# Binder substitutions against a Stappiaceae glutathione S-transferase family protein

The target was a glutathione S-transferase family protein from Stappiaceae.

Target sequence: MSDPFKPDPDRLCLYGSFDSANLVVRFVLEELGLDYRFIAVDRAVRANKTPEFLKLNPQGLLPVLADPDLSEPVFETAAIILYLADKAQGLAPPFTSPERGRLLTWLFYLSNTLHADLRISFRPERYVADEAARWHLISGLEGRLIQAFDQLESAFERSGGLYVLGAEPSIVDFYAATCARWYQLYPEPKAFNRSAWPRLTAMIAKLQTRPAVIRAREMEQIPGPAFLDPQRPAIDPAALTGI

Starting binder sequence: SLEEEFREIKANADELTLESMQALIRAYGLARVAGKATPEIKELFDQIVSTPGARRRYKEYEALSDASGSTDI

In silico complex, binder last:
Amino acid sequence: MSDPFKPDPDRLCLYGSFDSANLVVRFVLEELGLDYRFIAVDRAVRANKTPEFLKLNPQGLLPVLADPDLSEPVFETAAIILYLADKAQGLAPPFTSPERGRLLTWLFYLSNTLHADLRISFRPERYVADEAARWHLISGLEGRLIQAFDQLESAFERSGGLYVLGAEPSIVDFYAATCARWYQLYPEPKAFNRSAWPRLTAMIAKLQTRPAVIRAREMEQIPGPAFLDPQRPAIDPAALTGI
Amino acid sequence: SLEEEFREIKANADELTLESMQALIRAYGLARVAGKATPEIKELFDQIVSTPGARRRYKEYEALSDASGSTDI
């Protein structure tokens, strides 16, 4: 009996599905130059609900990171990218830095507010049964999403550079850019208000030219550009059944 | 005015497209966060989203989410 989700004993394993929350983790892995294996978890056949997957994450959610150096896997997108940044000593100010609090503020704002609201807006039927109430929920979330991008835009006032924390990109920039991508795509195309969010737009435009972003999107079959006027993965359904 | 725009949309609710429905959703969401969603505007929105046309547009919206395959952000 093979376990399709057994982690490798000697490298990082990222469990995910294309253009899902694990995409943020893949950008960070590629930018840090870390060796990893991607393990596809097919939600359409409920592979994330099998006993083998639930051993990795009892919630049955993605992403999950398995690291041979840890006694158990890590889940939660923000936890994974913070762990990787600290492990590799890159893309984050260290724990002792006076900038550490600013990193944590925007990391958890992305995780608890922006990303959460995007998820609810994508699948409102997970939250309310009545269709008219779902339209009310989606409408409230649109207001909240715009406020969240306004807050991210304002963060650049104290940055001193192109990126949220300054002159160098951090895990917050990759996460924010990926949220901007999902805002434009799911469940259907939506314009990104560049005139309302000019500093956020400038950061995203630069970030998407980085070799790590290009490699990661190509691995997930995402046509360029990654973040501004993005496209969904170009996955051939016939190729999926042939794998 | 926003109220007059919503009255016109309500009068034509059976002709709403998914694109027009989403423009309405955005307009109401912005009005709420700006503190401009008066009781009259809220009542008009409630009436629009309860129409058979709006329920059909929600089915289209849900189908777009379902078409995302294994994607779950």

All structures and binding effects described here came from computation, and none was measured.

## Trial 1: R26Y

R26Y was predicted to weaken binding greatly relative to the starting design, which served as the reference. In binder helix 2, R26 had formed a salt bridge with target E142 and a hydrogen bond with target Y183. The variant could not be placed reliably, but a rigid, neutral ring probably made a poor replacement for a flexible, positive side chain beside a glutamate.

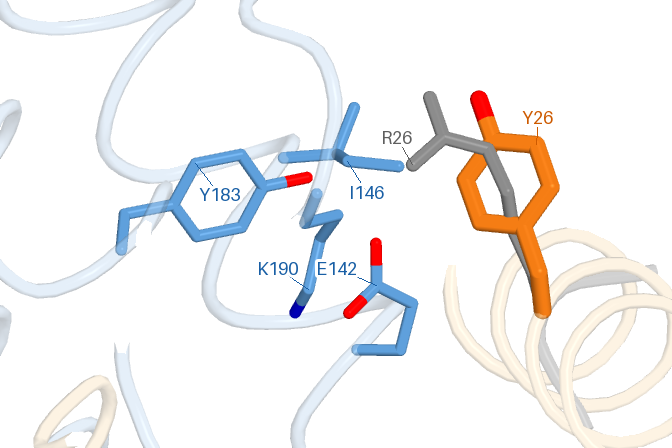
R26Y overlaid on the reference pose, with the old side chain in gray, the new one in orange, and target E142, I146, Y183 and K190 in blue. Dashes in these pictures mark polar contacts in a single prediction; some don't hold up in repeat predictions, and the text doesn't count them.

## Trial 2: D72S

Predicted affinity was essentially unchanged by D72S, and the reference stayed the same. D72, in the binder's C-terminal tail, had made salt bridges with target R43, R119 and R126. Serine gave these up but hydrogen-bonded to R43 and preserved the backbone hydrogen bonds to target S20 and A21. The charge therefore appeared dispensable, perhaps because the cost of shedding water offset its attraction to the arginines.

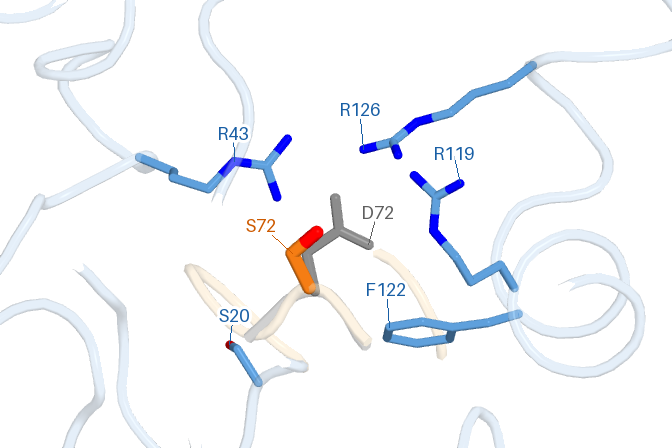
D72S among target S20, R43, R119 and R126.

## Trial 3: Y61S

With Y61S, predicted affinity decreased sharply. From binder helix 4, Y61 had rested against target P124, W135, I138 and P187 while hydrogen-bonding to the backbone of target S121. No dependable model of the variant complex emerged. Serine also carries a hydroxyl, but it was presumably too short to fill this space or reach that backbone.

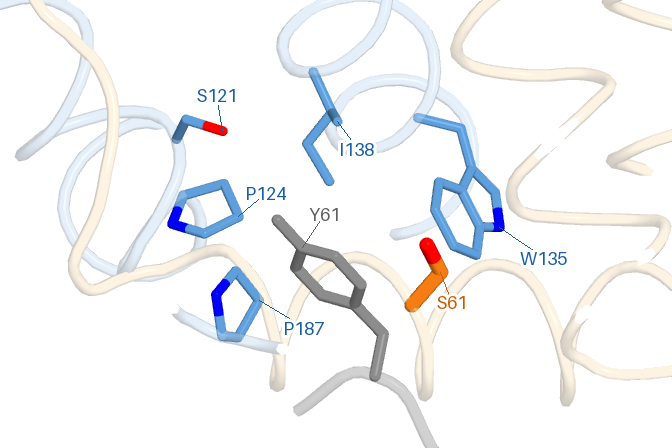
Y61S overlaid on the reference pose, near target S121, P124, W135, I138 and P187.

## Trial 4: R57V

R57V was predicted to strengthen binding greatly, and this variant became the reference. The arginine in binder helix 4 had only grazed target W135, whereas valine packed against it. A compact, nonpolar side chain plausibly suited the tryptophan ring better.

Shifts elsewhere may also have mattered. Binder R32 gained a hydrogen bond to the backbone of target H136, binder Y58 gained one to target R134, and binder E62 no longer lay near the similarly charged target E125.

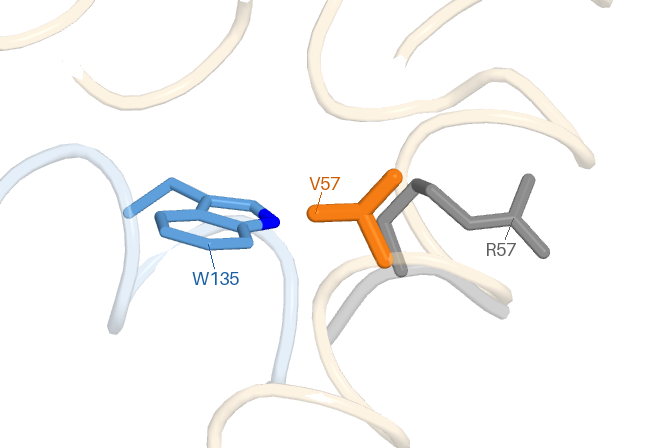
R57V beside target W135.

## Trial 5: L18H and I25T

Together, L18H and I25T were expected to reduce affinity. Both lay in binder helix 2, where position 18 made only marginal contact with target E188 before and after. T25 retained the contacts of I25 with target W135 and S139 and added I138, but binder R26 lost its packing against target E142 and I146. A hydroxyl on a largely nonpolar surface may have been costly, although neither substitution was tested alone.

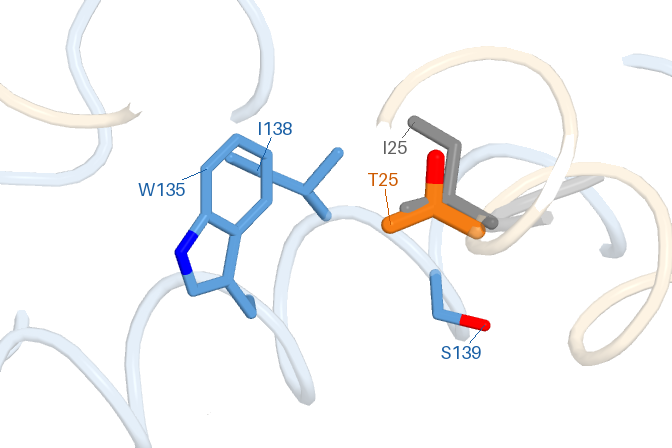
I25T with target W135, I138 and S139.

## Trial 6: T71Y

T71Y was predicted to destabilize the complex. In the binder's tail, T71 had hydrogen-bonded to the backbone of target F18 and touched target D19 and Y186. Tyrosine instead lay against target F122, Y186 and P233, with a backbone hydrogen bond to target R123. Binder L64 also lost contact with target P187, suggesting that the large ring disturbed the surrounding fit.

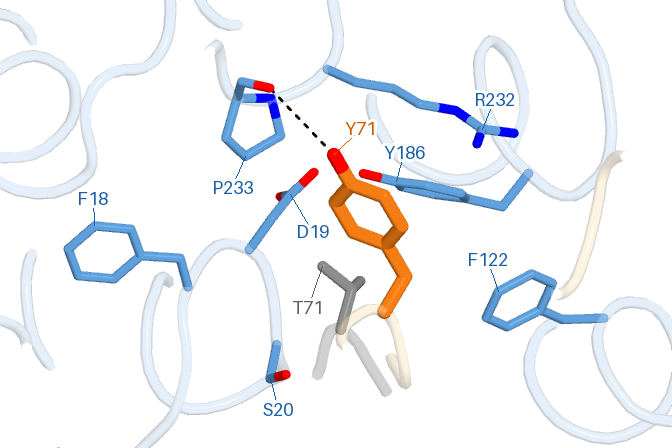
T71Y near target F18, D19, F122, Y186 and P233.

## Trial 7: R32T and A54F

Predicted affinity decreased when R32T and A54F were combined. In binder helix 2, T32 made no lasting contact to replace the arginine's hydrogen bond to target H136. In helix 4, F54 packed against target W135 but lacked alanine's backbone hydrogen bond to it, and binder V57 lost its own contact with that ring. The phenylalanine may have crowded its neighbors, though the two effects could not be separated.

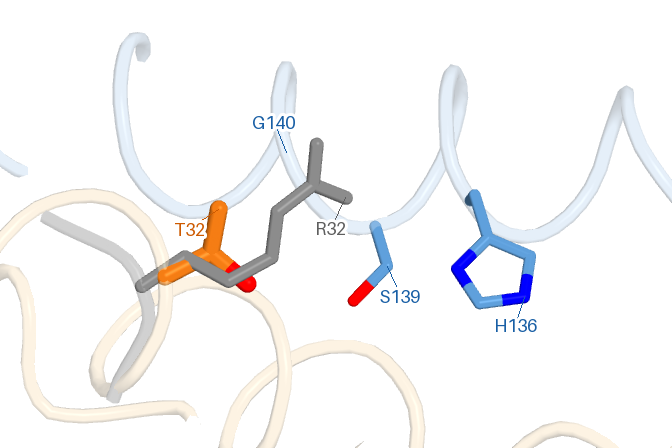
R32T alongside target H136, S139 and G140.

## Trial 8: G29H and S70V

The pairing of G29H and S70V was predicted to be harmful. In binder helix 2, H29 touched target G143 but lost glycine's backbone hydrogen bond to target S139. In the tail, S70 had hydrogen-bonded with target S17, D42, R43 and A44, whereas valine settled against target D19, F122 and Y186. Added bulk at the close approach of helix 2, loss of the serine hydroxyl, or both could have been responsible.

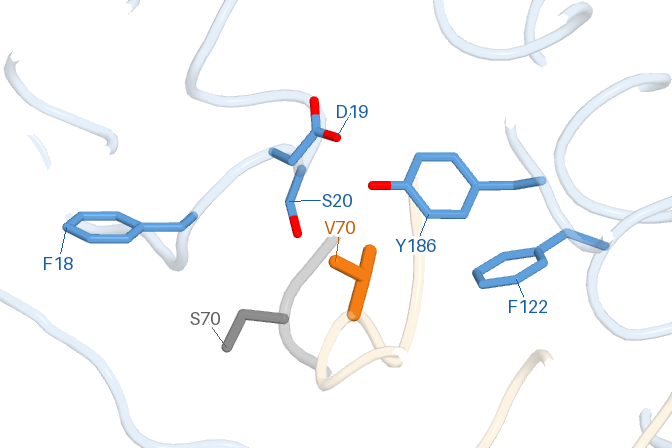
S70V near target F18, D19, S20, F122 and Y186, with the earlier binder overlaid on the new pose.

## Trial 9: I73A

I73A was expected to reduce affinity substantially. The binder's terminal isoleucine had nestled among target L118, R119, F122, W182 and Y186, with a backbone hydrogen bond to target H115. Alanine lost all of this and touched only target A21. Its methyl group was probably too small to anchor the tail in this mostly hydrophobic pocket.

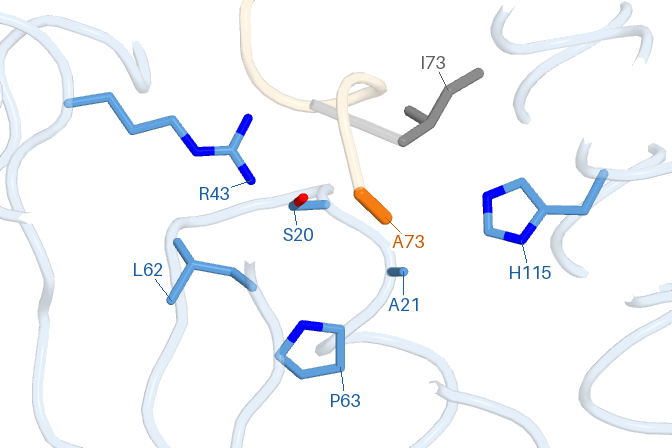
I73A near target S20, A21, R43 and H115, with the earlier binder overlaid on the new pose.

## Trial 10: T71L

T71L was predicted to be harmless but offered no clear gain, so the reference kept threonine. Leucine lost the hydrogen bond to the backbone of target F18, maintained packing with target D19 and Y186, and added F122. That hydrogen bond thus seemed nonessential, and tyrosine's poorer showing here more likely reflected its size or rigidity.

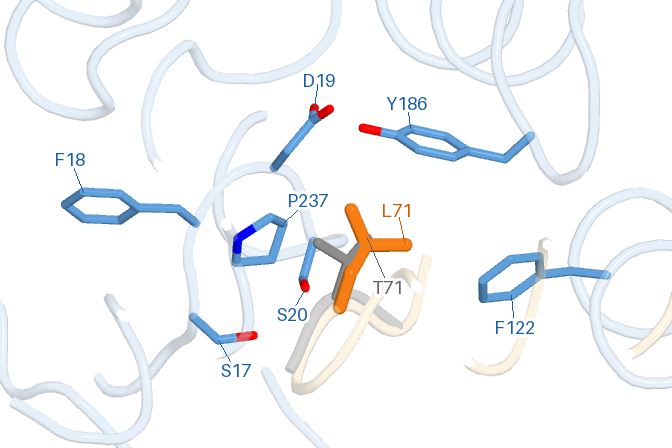
T71L among target F18, D19, F122 and Y186.

## Trial 11: R26K

R26K left predicted affinity about the same and was not carried forward. Lysine still lay along target E142 and I146, although the salt bridge with E142 disappeared. Taken with R26Y, this suggested that a long, flexible, positive side chain mattered more than that particular ion pair.

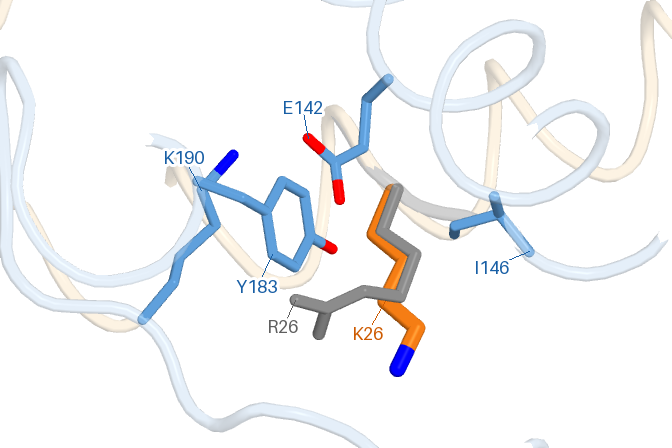
R26K beside target E142, I146, Y183 and K190.

## Trial 12: V49F

V49F was predicted to destabilize the complex severely. From binder helix 3, valine had contacted target A132 and W135. Phenylalanine retained only W135, and nearby binder F45 lost its contact with that residue. The space around the tryptophan apparently suited a small hydrophobic group better than another ring.

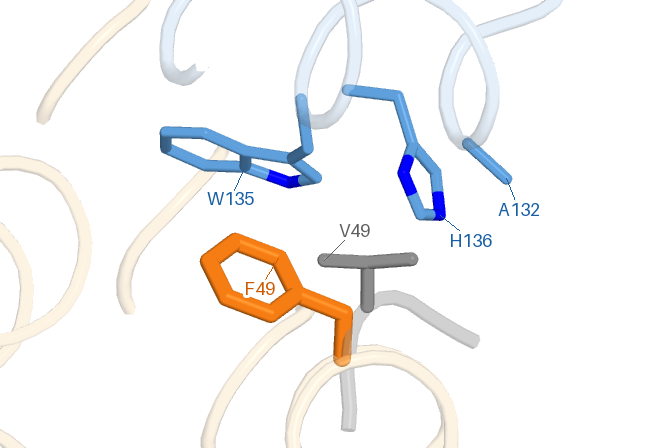
V49F with target A132, W135 and H136.

## Trial 13: R32K and F45I

Combining R32K with F45I caused a large decrease in predicted affinity. Binder K32 lost the hydrogen bond to target H136 and only brushed target G140. In binder helix 3, F45 had packed against target W135 and H136, whereas isoleucine scarcely reached H136. Lost aromatic packing was a plausible cause, but helix 2 contacts also shifted, and neither substitution was isolated.

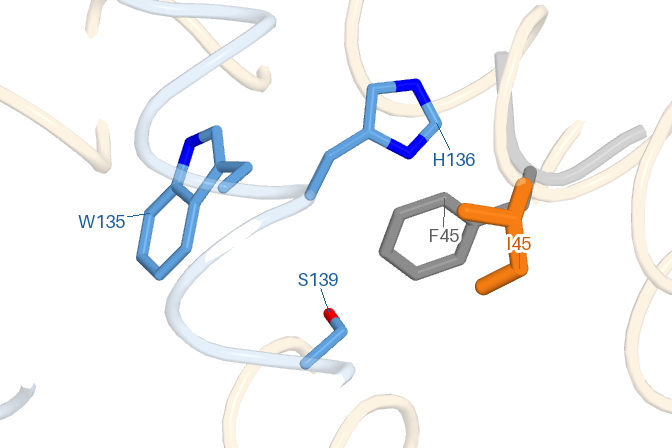
F45I next to target W135, H136 and S139.

## Trial 14: I73Y

I73Y was predicted to weaken binding. Tyrosine preserved the backbone hydrogen bond to target H115 but none of isoleucine's packing in the pocket. Since alanine had also fared poorly, the pocket appeared to favor a medium-sized aliphatic side chain over either a methyl group or a bulky ring with a polar tip.

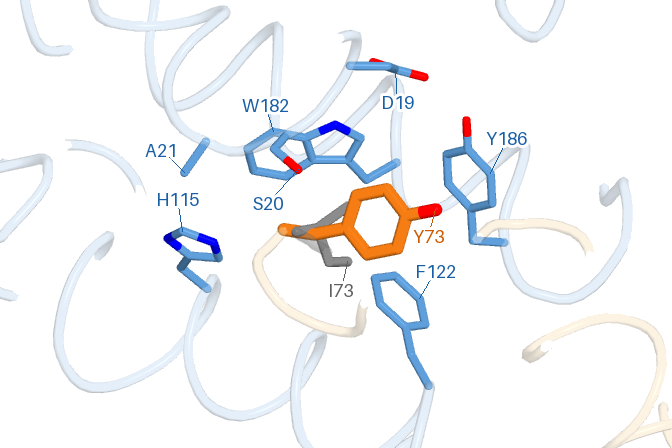
I73Y near target H115, F122, W182 and Y186.

## Trial 15: R32L and Y61R

R32L and Y61R together were expected to enhance affinity, and both entered the reference. Binder L32 gave up the hydrogen bond to target H136 and made only glancing contact with target G140. Binder R61 kept tyrosine's hydrogen bond to the backbone of target S121 and its packing with target W135, I138 and P187. It lost target P124 but added a salt bridge with target E188.

Arginine plausibly supplied the reach that serine had lacked, along with a complementary charge. Still, the predicted gain could be assigned only to the pair.

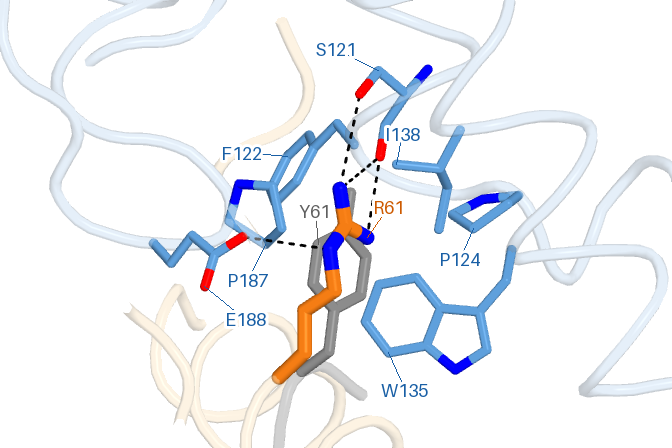
Y61R among target S121, P124, W135, I138, P187 and E188.

## The final design

The best design carried R32L, R57V and Y61R, and its predicted affinity was much higher than that of the starting binder.

Final binder sequence: SLEEEFREIKANADELTLESMQALIRAYGLALVAGKATPEIKELFDQIVSTPGARRVYKEREALSDASGSTDI

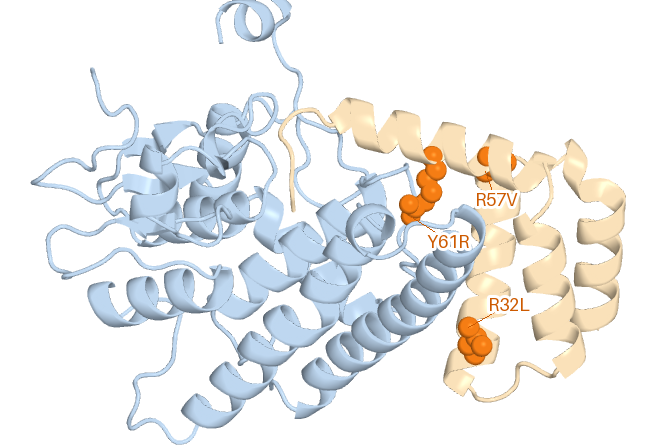
The final complex, with the target in pale blue, the binder in pale orange, and side chains that differ from the start as orange spheres.

## What this target wants from a binder

The predictions favored a closely fitted nonpolar surface around target W135, built from binder M21, I25, F45, V49, V57 and Y58. Compact valines suited positions 49 and 57. Phenylalanine was disfavored at 49, as were the pairs containing A54F, I25T or F45I, so both extra bulk and diminished hydrophobic contact looked risky here.

Long side chains were preferred at binder positions 26 and 61. Arginine or lysine suited position 26 beside target E142, while tyrosine did not. Position 61 accepted tyrosine or arginine, which both reached target S121, but not serine. The best combination put arginine there, near target E188, with leucine at binder position 32.

In the binder's tail, the predictions favored I73 over alanine or tyrosine for the pocket lined by target L118, F122, W182 and Y186. They also supported keeping the small, polar S70 together with G29 in helix 2, though these were only changed jointly. Position 71 tolerated leucine but not tyrosine, and position 72 tolerated serine, showing that even prominent hydrogen bonds and salt bridges could be given up at little predicted cost.